A tryptophan on a strand of the putative hemocin immunity protein from Brucella was the most distinctive residue of the site studied here. It lay among aromatic and aliphatic side chains, with charged residues nearby. The binder was a nanobody of 119 residues. All structures and binding outcomes below were computed, and none was measured.

The target sequence, possibly a single domain of the protein: MEANGKIGPHQGIELKLMLEGKKPLAKFAADNGITAEQLGDADFAPYVKSGRIKQFTVQKFDGFVEWRIYCLPGEEWRAKLCVLMLEKGDDPYFRNLFDENDLHRIDGALLGYEKSDVEFFIETITKRRMQLTGQSI

The starting nanobody: QVQLVESGGGLVQPGGSLRLSCAASGSDFSLYTMGWYRQAPGEQRESVASMYDNGVTYYADSVKGRFTISRDNAKNTVALQMNSLKPEDTAVYYCHATEVRGLLPFLYWGQGTQVTVSS

The predicted pose of the binder on its target:
């Protein structure tokens, strides 16, 4: 969804941007049995086979969620960082090292998002949470 | 504390309908994938339906056309309308919420609600 055009600015065009060299990494999370066709990443398969795009796969929560992480050749360090974070993310000690907003900033940088889009997203979710809880930050 | 609480289960005749509801609290779930899985005694869990934060839905083949998932982000709820129920739908139904955006995802689930489809 691109509500006001800033949340998920690459949704639906990830493959196109990656093939143009404008996006270094995309992530898709398939939970509860959703297929690649339903989730929207099925078209990556031929490019993974040809080597134009590299794929990393992580399963979490006893297989309930499968992350498929796609990167351009030479950008594998981005995908490996995502894998590390996913694999260590169940550990409360590890999770408590990071502020949620800083994790969104790192994630956006890995995905090739503009910093302004990331900060707009953070502002949007912060305002929504204050409205739901009735609390000022 | 994040909590998911299911309601709406019960006993129903074959061909009948039930509406399950899941009330979520303790966080803003508008960015979560929310959905339902079920488990009958002695069986593995079966995915039923999910709704992603962008509105995309998934349904298991066994329930397509009979079940409809919906959510109300203002109320932090997700619901499952179950029509044309069959004895094979008998199970404990669990609501789940998955934070899949960002680097450190988490999965939450509730305690379940029993659905029994029997004559």
């Amino acid at each position: 969804m691109e509500a006001n055009g800033k949340i998920g600015p690459h949704q639906g065009i990830e493959l196109k941007l990656m093939l143009e060299g404008k996006k270094p990494l995309a992530k898709f999370a398939a939970d509860n049995g959703i297929t690649a066709e339903q989730l929207g990443d099925a078209d990556f398969a031929p490019y993974v086979k040809s080597g134009r795009i590299k794929q990393f796969t992580v399963q979490k929560f006893d297989g309930f969620v499968e992350w498929r992480i796609y990167c351009l050749p030479g950008e594998e360090w981005r995908a490996k960082l995502c894998v590390l974070m996913l694999e260590k993310g169940d550990d409360p000690y590890f999770r408590n090292l990071f502020d949620e907003n800083d994790l969104h900033r790192i994630d956006g940088a890995l995905l090739g998002y503009e910093k302004s889009d990331v900060e707009f997203f953070i502002e949007t979710i912060t305002k929504r949470r204050m409205q739901l809880t009735g609390q000022s930050i | 504390q994040v909590q998911l609480v299911e309601s709406g289960g019960g006993l129903v005749q074959p061909g009948g309908s039930l509406r399950l509801s899941c009330a979520a609290s303790g966080s803003d779930f508008s960015l979560y994938t929310m959905g339902w899985y079920r488990q009958a005694p002695g069986e593995q869990r079966e995915s039923v339906a999910s709704m992603y934060d962008n509105g995309v839905t998934y349904y298991a083949d066994s329930v397509k056309g009979r079940f409809t998932i919906s959510r109300d982000n203002a109320k932090n709820t997700v619901a499952l309308q179950m029509n044309s129920l069959k004895p094979e739908d008998t199970a404990v139904y669990y609501c789940h919420a998955t934070e899949v955006r960002g680097l450190l995802p988490f999965l939450y689930w509730g305690q379940g609600t029993q659905v029994t489809v029997s004559s």

Residues were numbered sequentially along each chain, without an antibody numbering scheme. In the starting model, the binder's CDR3 lay against that tryptophan, target W67, and the surrounding strands and helices. CDR2 met the target between D31 and Q38, and CDR1 reached the helix bearing target R128. Each mutant was compared with the parent sequence, meaning the best design up to that point.

## Mutant 1: S50E

With S50E on the binder, predicted binding went down relative to the parent sequence. This CDR2 serine had only grazed target D31, whereas glutamate brought a second negative charge close to it. Repulsion was the likely cost, and a salt bridge between binder R45 and target D62 also disappeared. Serine was retained.

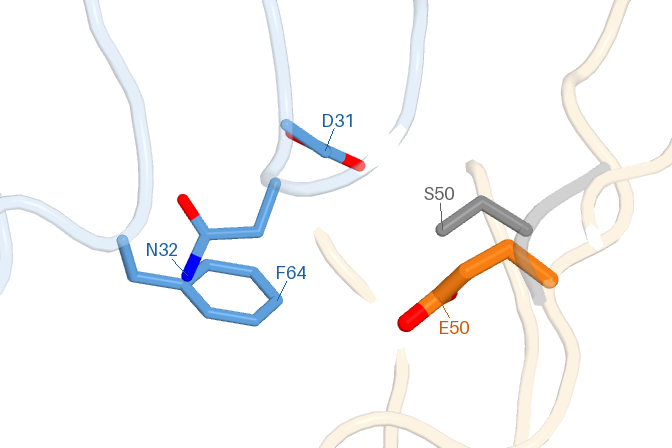
S50E beside target D31, N32 and F64, with the old side chain in gray, the new one in orange and target residues in blue. In every panel, a dashed line is a polar contact in that particular model; the text follows the consensus of the predictions, so the two can differ.

## Mutant 2: Y52F and P105Y

Y52F and P105Y were evaluated together, and the mutant was predicted to bind more tightly than the parent sequence. In CDR2, removing the hydroxyl at 52 cost a hydrogen bond to target D31, but the ring still lay against I34. In CDR3, proline had touched target W67 and L86. Tyrosine also reached K60, F61, G89 and D90, and hydrogen-bonded to the backbone of L86 and D90.

A large ring with a polar tip plausibly suited this partly hydrophobic surface, although the pose shifted and neither change was tested alone. Both were carried forward.

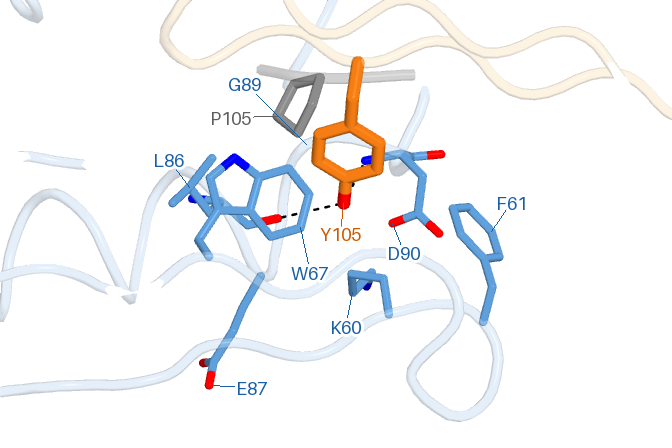
P105Y among target K60, F61, W67, L86, G89 and D90.

## Mutant 3: Y58R

As a result of Y58R, predicted affinity increased. The CDR2 tyrosine had rested on target loop residues N32 and G33. Arginine kept the contact with G33 and added a hydrogen bond to its backbone, which a flexible donor could readily reach. That bond may have outweighed the loss of one between binder S47 and the target N32 backbone. Y58R joined the parent sequence.

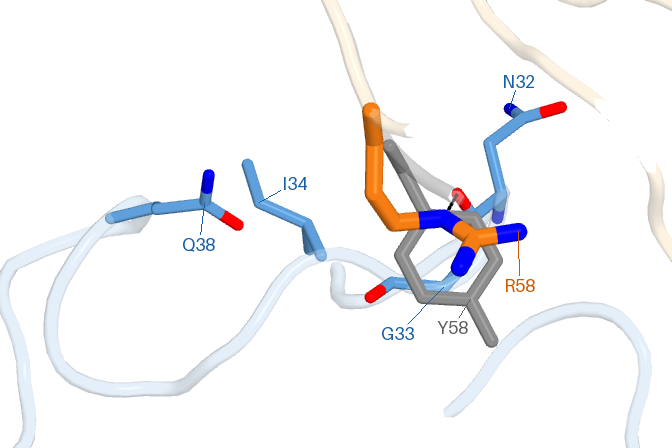
Y58R beside target N32, G33, I34 and Q38.

## Mutant 4: L103Y

L103Y on the binder sent predicted binding sharply down. The CDR3 leucine had nestled against target helix residues M85, L86 and D107. Tyrosine may have been too bulky there, but the mutant gave no reliable pose in which to check this. Leucine stayed.

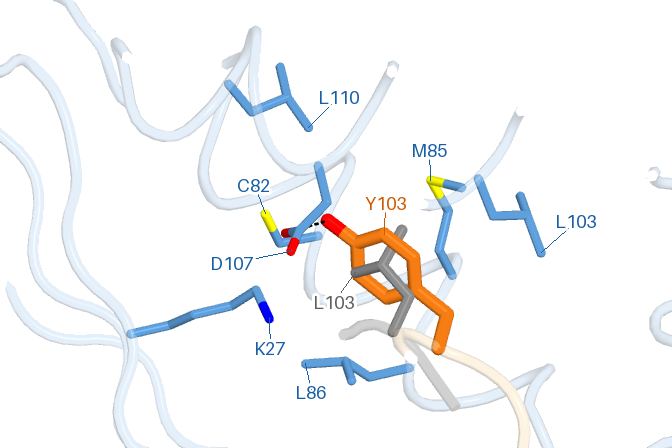
Binder L103Y with target K27, M85, L86, L103 and D107.

## Mutant 5: R58W and Y105S

The mutant carrying R58W and Y105S was predicted to be a much looser binder than the parent sequence. Tryptophan preserved arginine's contacts with target G33. In the model of this parent, binder Y105 had touched target D31, F61, V65 and W67, whereas serine reached only W67, to which it hydrogen-bonded. The pose shifted, and binder R101 lost its salt bridge with target E100. Removing the large ring was the likelier cause, though not isolated. Neither change was kept.

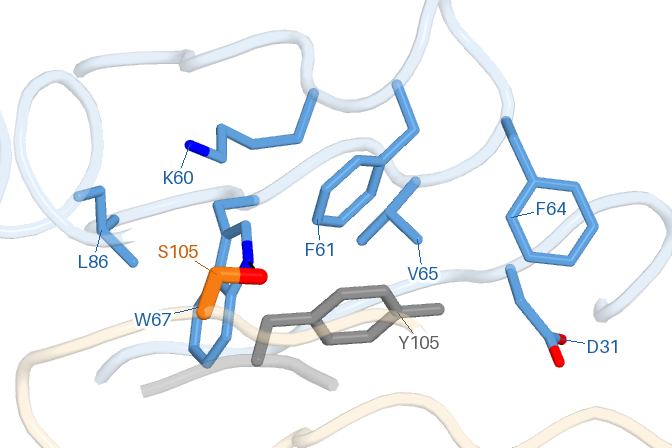
Y105S with target D31, F61, V65 and W67.

## Mutant 6: L104F

Predicted affinity decreased with L104F. The CDR3 leucine had lain against target E100 and L103. Phenylalanine kept the latter contact and spread onto M85, G89, F94 and R95, while binder H96 moved from target F64 to N32. The ring may have disturbed the seating of the loop, but the wider contact did not itself explain the decline. The change was dropped.

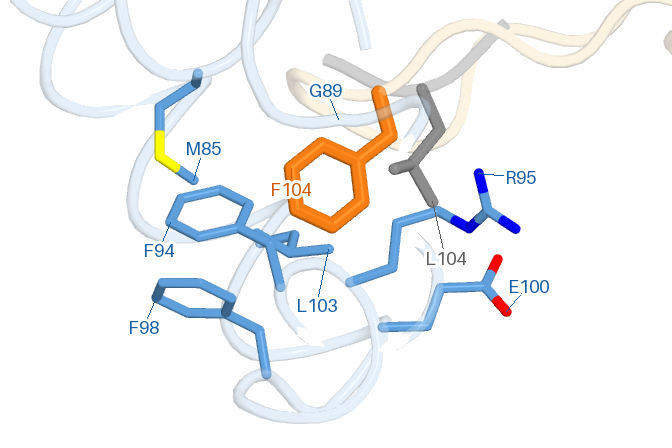
L104F among target M85, G89, F94, R95, E100 and L103.

## Mutant 7: F52I and V56T

With F52I and V56T in the binder's CDR2, predicted binding fell below that of the parent sequence. Phenylalanine had covered target N32 and I34, but isoleucine reached only I34. Threonine, like valine, scarcely met target Q38. The smaller side chain at 52 was therefore the more plausible cause, and the pair was discarded.

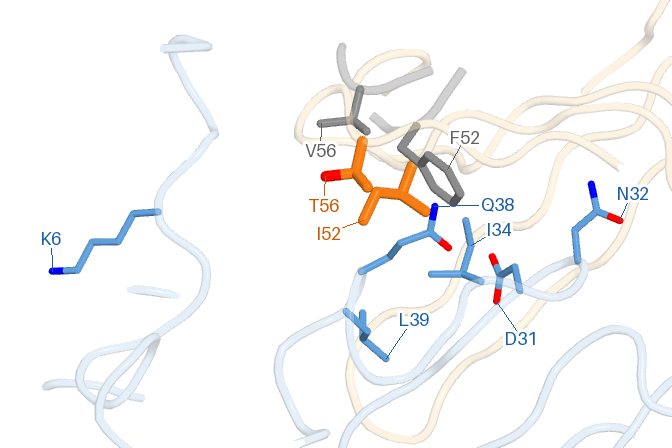
F52I and V56T near target D31, N32, I34 and Q38.

## Mutant 8: V56T and R58S

V56T was next combined with R58S, and the result was predicted to bind more tightly than the parent sequence. This time threonine settled against target Q38, whose amide suited a polar neighbor. Serine gave up arginine's packing on target G33 but kept the backbone hydrogen bond. Binder T33 and Y37 also gained hydrogen bonds to target D31 and N32, respectively. The shorter side chain may have let this face sit closer, although the credit could not be divided. Both changes entered the parent sequence.

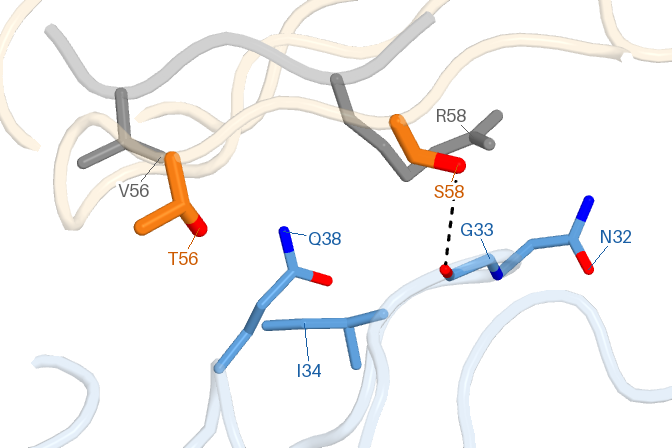
R58S and V56T beside target N32, G33, I34 and Q38.

## Mutant 9: L103Y

When L103Y was made in the new parent sequence, predicted affinity decreased. Tyrosine kept leucine's contacts with target M85, L86 and D107, added K27, C82, L103 and I106, and hydrogen-bonded to D107. However, the pose shifted, and binder T33 and F52 no longer packed against target D31. Making room for the ring apparently cost contacts elsewhere, so leucine remained.

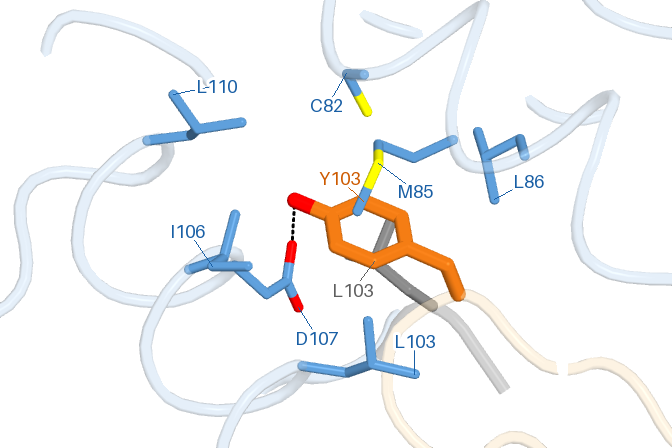
Binder L103Y among target C82, M85, L86, L103, I106 and D107.

## Mutant 10: L31S and L104F

L31S and L104F on the binder brought predicted binding far down. In the parent sequence, L31 of CDR1 had only brushed target A3, while L104 lay against target E100 and L103. The mutant could not be placed with confidence. L104F had already been unfavorable alone, but the share due to L31S was unknown. Both leucines were retained.

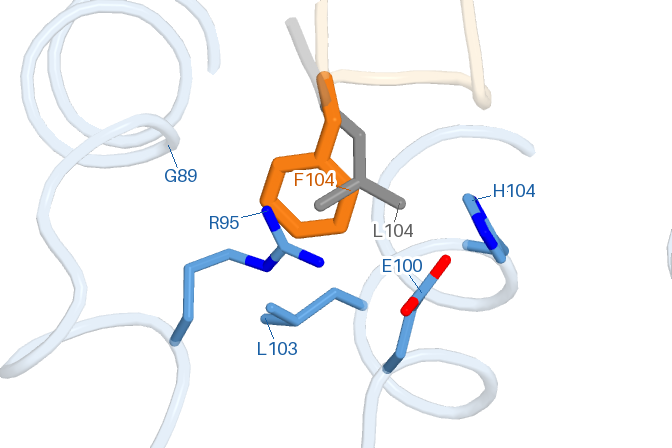
L104F near target G89, R95, E100, L103 and H104.

## Mutant 11: N54E and F106Q

The binder with N54E and F106Q was predicted to hold the target far more loosely than the parent sequence did. N54 in CDR2 had hydrogen-bonded to the backbone of target Q38, and F106 in CDR3 had lain against target R95. Glutamate lacks asparagine's side-chain donor, and glutamine offers no ring to an arginine. Either might have mattered, but no dependable pose emerged, and both changes were dropped.

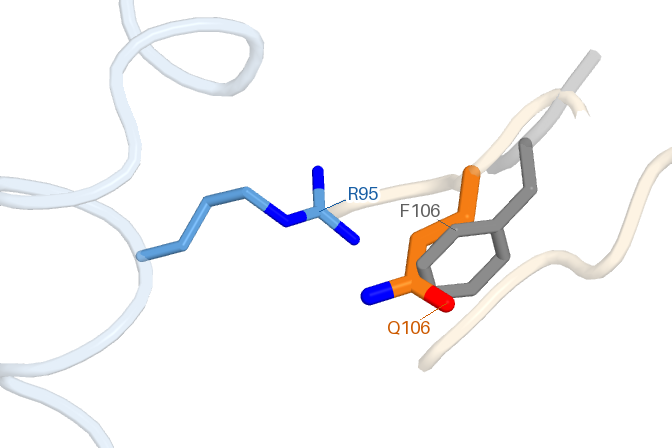
F106Q beside target R95.

## Mutant 12: D28Y and L103R

As a result of D28Y and L103R, predicted affinity dropped steeply. Binder D28 in CDR1 had formed a salt bridge with target R128 and touched L132. Tyrosine removed that charge, while arginine at 103 introduced one where leucine had met target M85 and L86, albeit near acidic D107. Without a credible pose, the two effects could not be separated. The parent sequence stood.

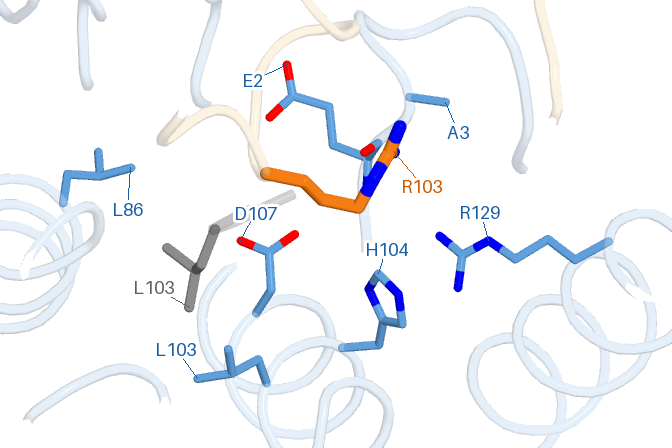
Binder L103R, laid onto the parent's pose, with target L86, L103, H104, D107 and R129.

## Mutant 13: L107M

With L107M on the binder, predicted binding went up. Both side chains at this CDR3 position lay against target F61 and F64, but flexible, sulfur-bearing methionine may have fitted the rings better. Nearby, binder T98 exchanged packing on target D31 for a hydrogen bond to it, and came to touch V65. The change was carried forward.

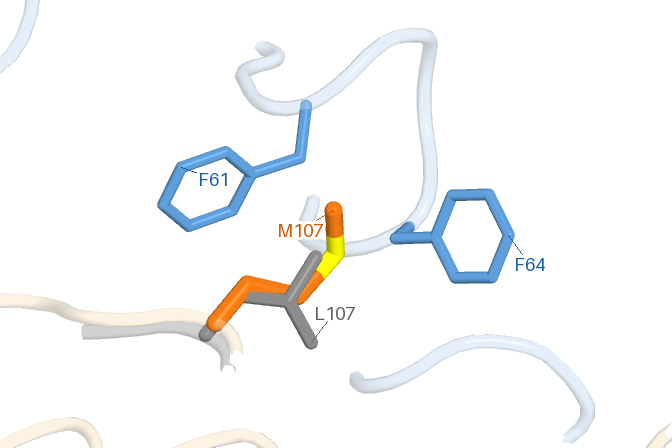
L107M against target F61 and F64.

## Mutant 14: F52L

F52L produced a binder predicted to be much looser than the parent sequence. Phenylalanine now spanned target D31, G33, I34 and Q38, whereas leucine touched only I34. The pose shifted, and binder T33, Y37 and N54 lost their hydrogen bonds to this stretch. As with isoleucine, hydrophobicity alone seemed not to replace a broad, flat ring. Phenylalanine stayed.

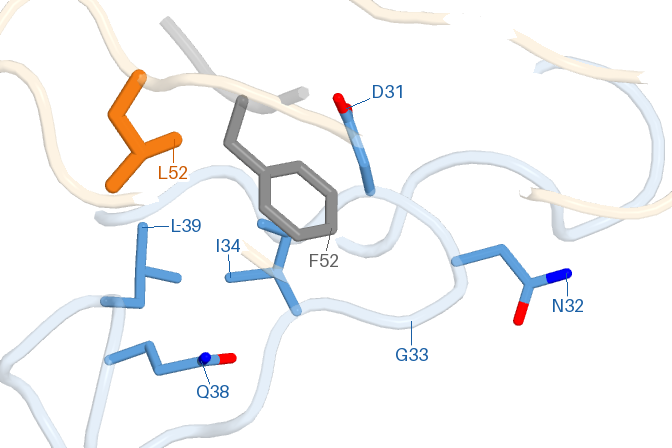
F52L beside target D31, G33, I34 and Q38.

## Mutant 15: Y105H and F106Y

Predicted affinity decreased greatly with Y105H and F106Y. Histidine touched target F61, V65 and W67 and hydrogen-bonded to W67, but lacked tyrosine's bonds to the backbone of target L86, G89 and D90. Tyrosine at 106 stayed on target R95 and added a hydrogen bond. The pose shifted, and binder T33 left target D31. The shorter reach at 105 was the likelier cause, consistent with the serine mutant. Neither change was adopted.

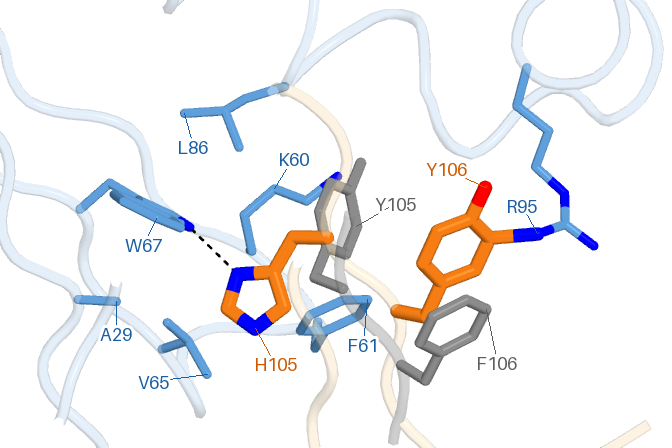
Y105H and F106Y with target F61, V65, W67, L86 and R95.

## Mutant 16: L31V and T33A

L31V and T33A in the binder's CDR1 left predicted binding far below that of the parent sequence. Valine made no lasting contact, but leucine had hardly touched target A3. Alanine, lacking threonine's hydroxyl, lost the hydrogen bond and most of the contact with target D31, and binder T98 lost its bond to D31 as well. This pointed to T33A without isolating it. Both changes were rejected.

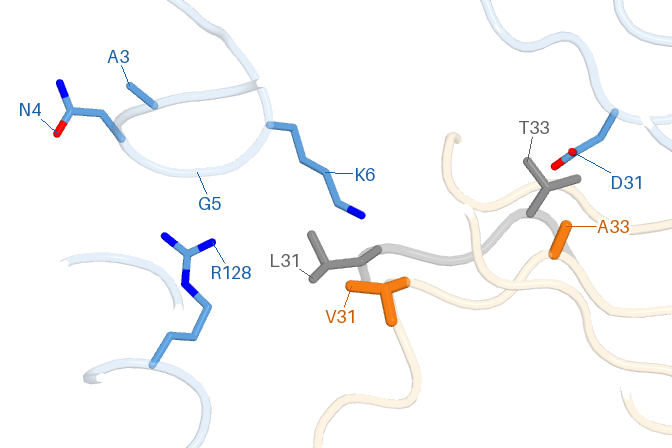
T33A and L31V near target A3, K6 and D31.

## Mutant 17: L103H and F106L

The combination of L103H and F106L was predicted to bind far more loosely than the parent sequence. Histidine put a polar ring where leucine had met target M85, L86 and D107, and leucine at 106 removed the aromatic partner of target R95. No trustworthy pose was obtained, so either explanation remained conjecture. The parent sequence was unchanged.

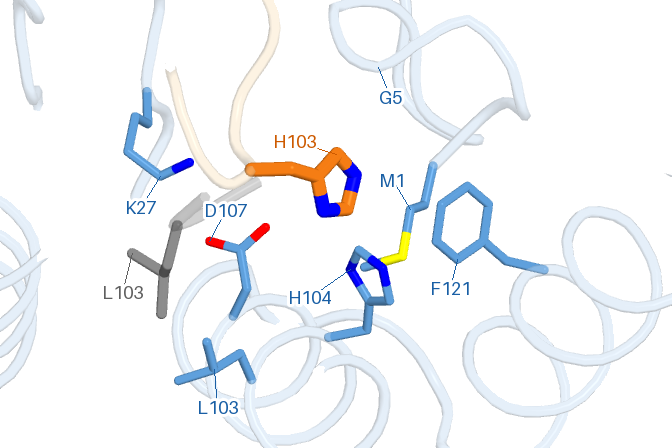
Binder L103H, laid onto the parent's pose, with target K27, L103, H104 and D107.

## Mutant 18: F52D

As a result of F52D, predicted affinity fell sharply. Aspartate kept none of the ring's contacts with target D31, G33, I34 and Q38, and its charge was probably unwelcome near D31. The pose shifted, binder T33 lost its bond to D31, and binder D53 replaced D28 as the partner of target R128. The change was not kept.

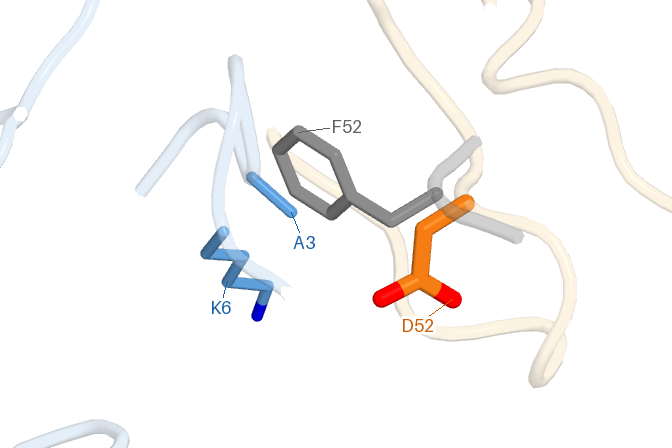
F52D, with the old binder laid onto the new pose, near target A3 and K6.

## The final design and the site's preferences

The best design was mutant 13, which differed from the start by Y52F, V56T, Y58S, P105Y and L107M. It was predicted to bind far better than the starting nanobody, with a confidently modelled interface.

Its sequence: QVQLVESGGGLVQPGGSLRLSCAASGSDFSLYTMGWYRQAPGEQRESVASMFDNGTTSYADSVKGRFTISRDNAKNTVALQMNSLKPEDTAVYYCHATEVRGLLYFMYWGQGTQVTVSS

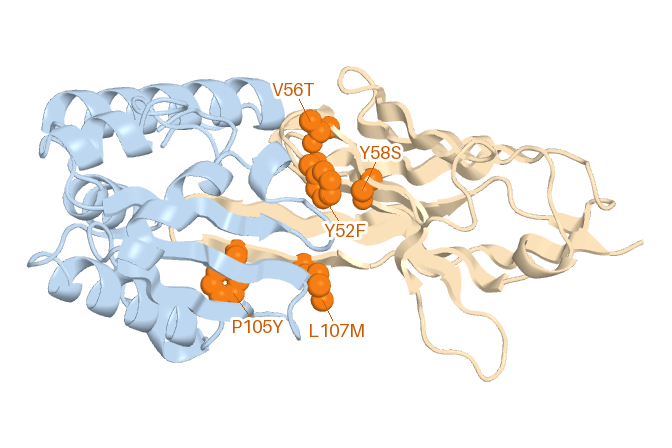
The final complex, with the target in pale blue, the binder in pale orange and side chains that differ from the start as orange spheres.

In CDR3, the predictions favored tyrosine at 105, long enough to cover target F61 and W67 and bond to the backbone of L86, G89 and D90. They favored methionine at 107 against target F61 and F64, and leucines at 103 and 104 against the helices. Binder F106 on target R95 and the salt bridge from binder D28 to target R128 also persisted, though neither was tested alone.

Along the target's D31 to Q38 stretch, the predictions favored phenylalanine at binder position 52, accompanied by small polar side chains: T33, N54, T56 and S58. Support for those polar residues came from paired changes. The predictions disfavored new acidic side chains near target D31, smaller residues at 52 or 105, and aromatic rings at 103 or 104, even when those rings touched more of the target.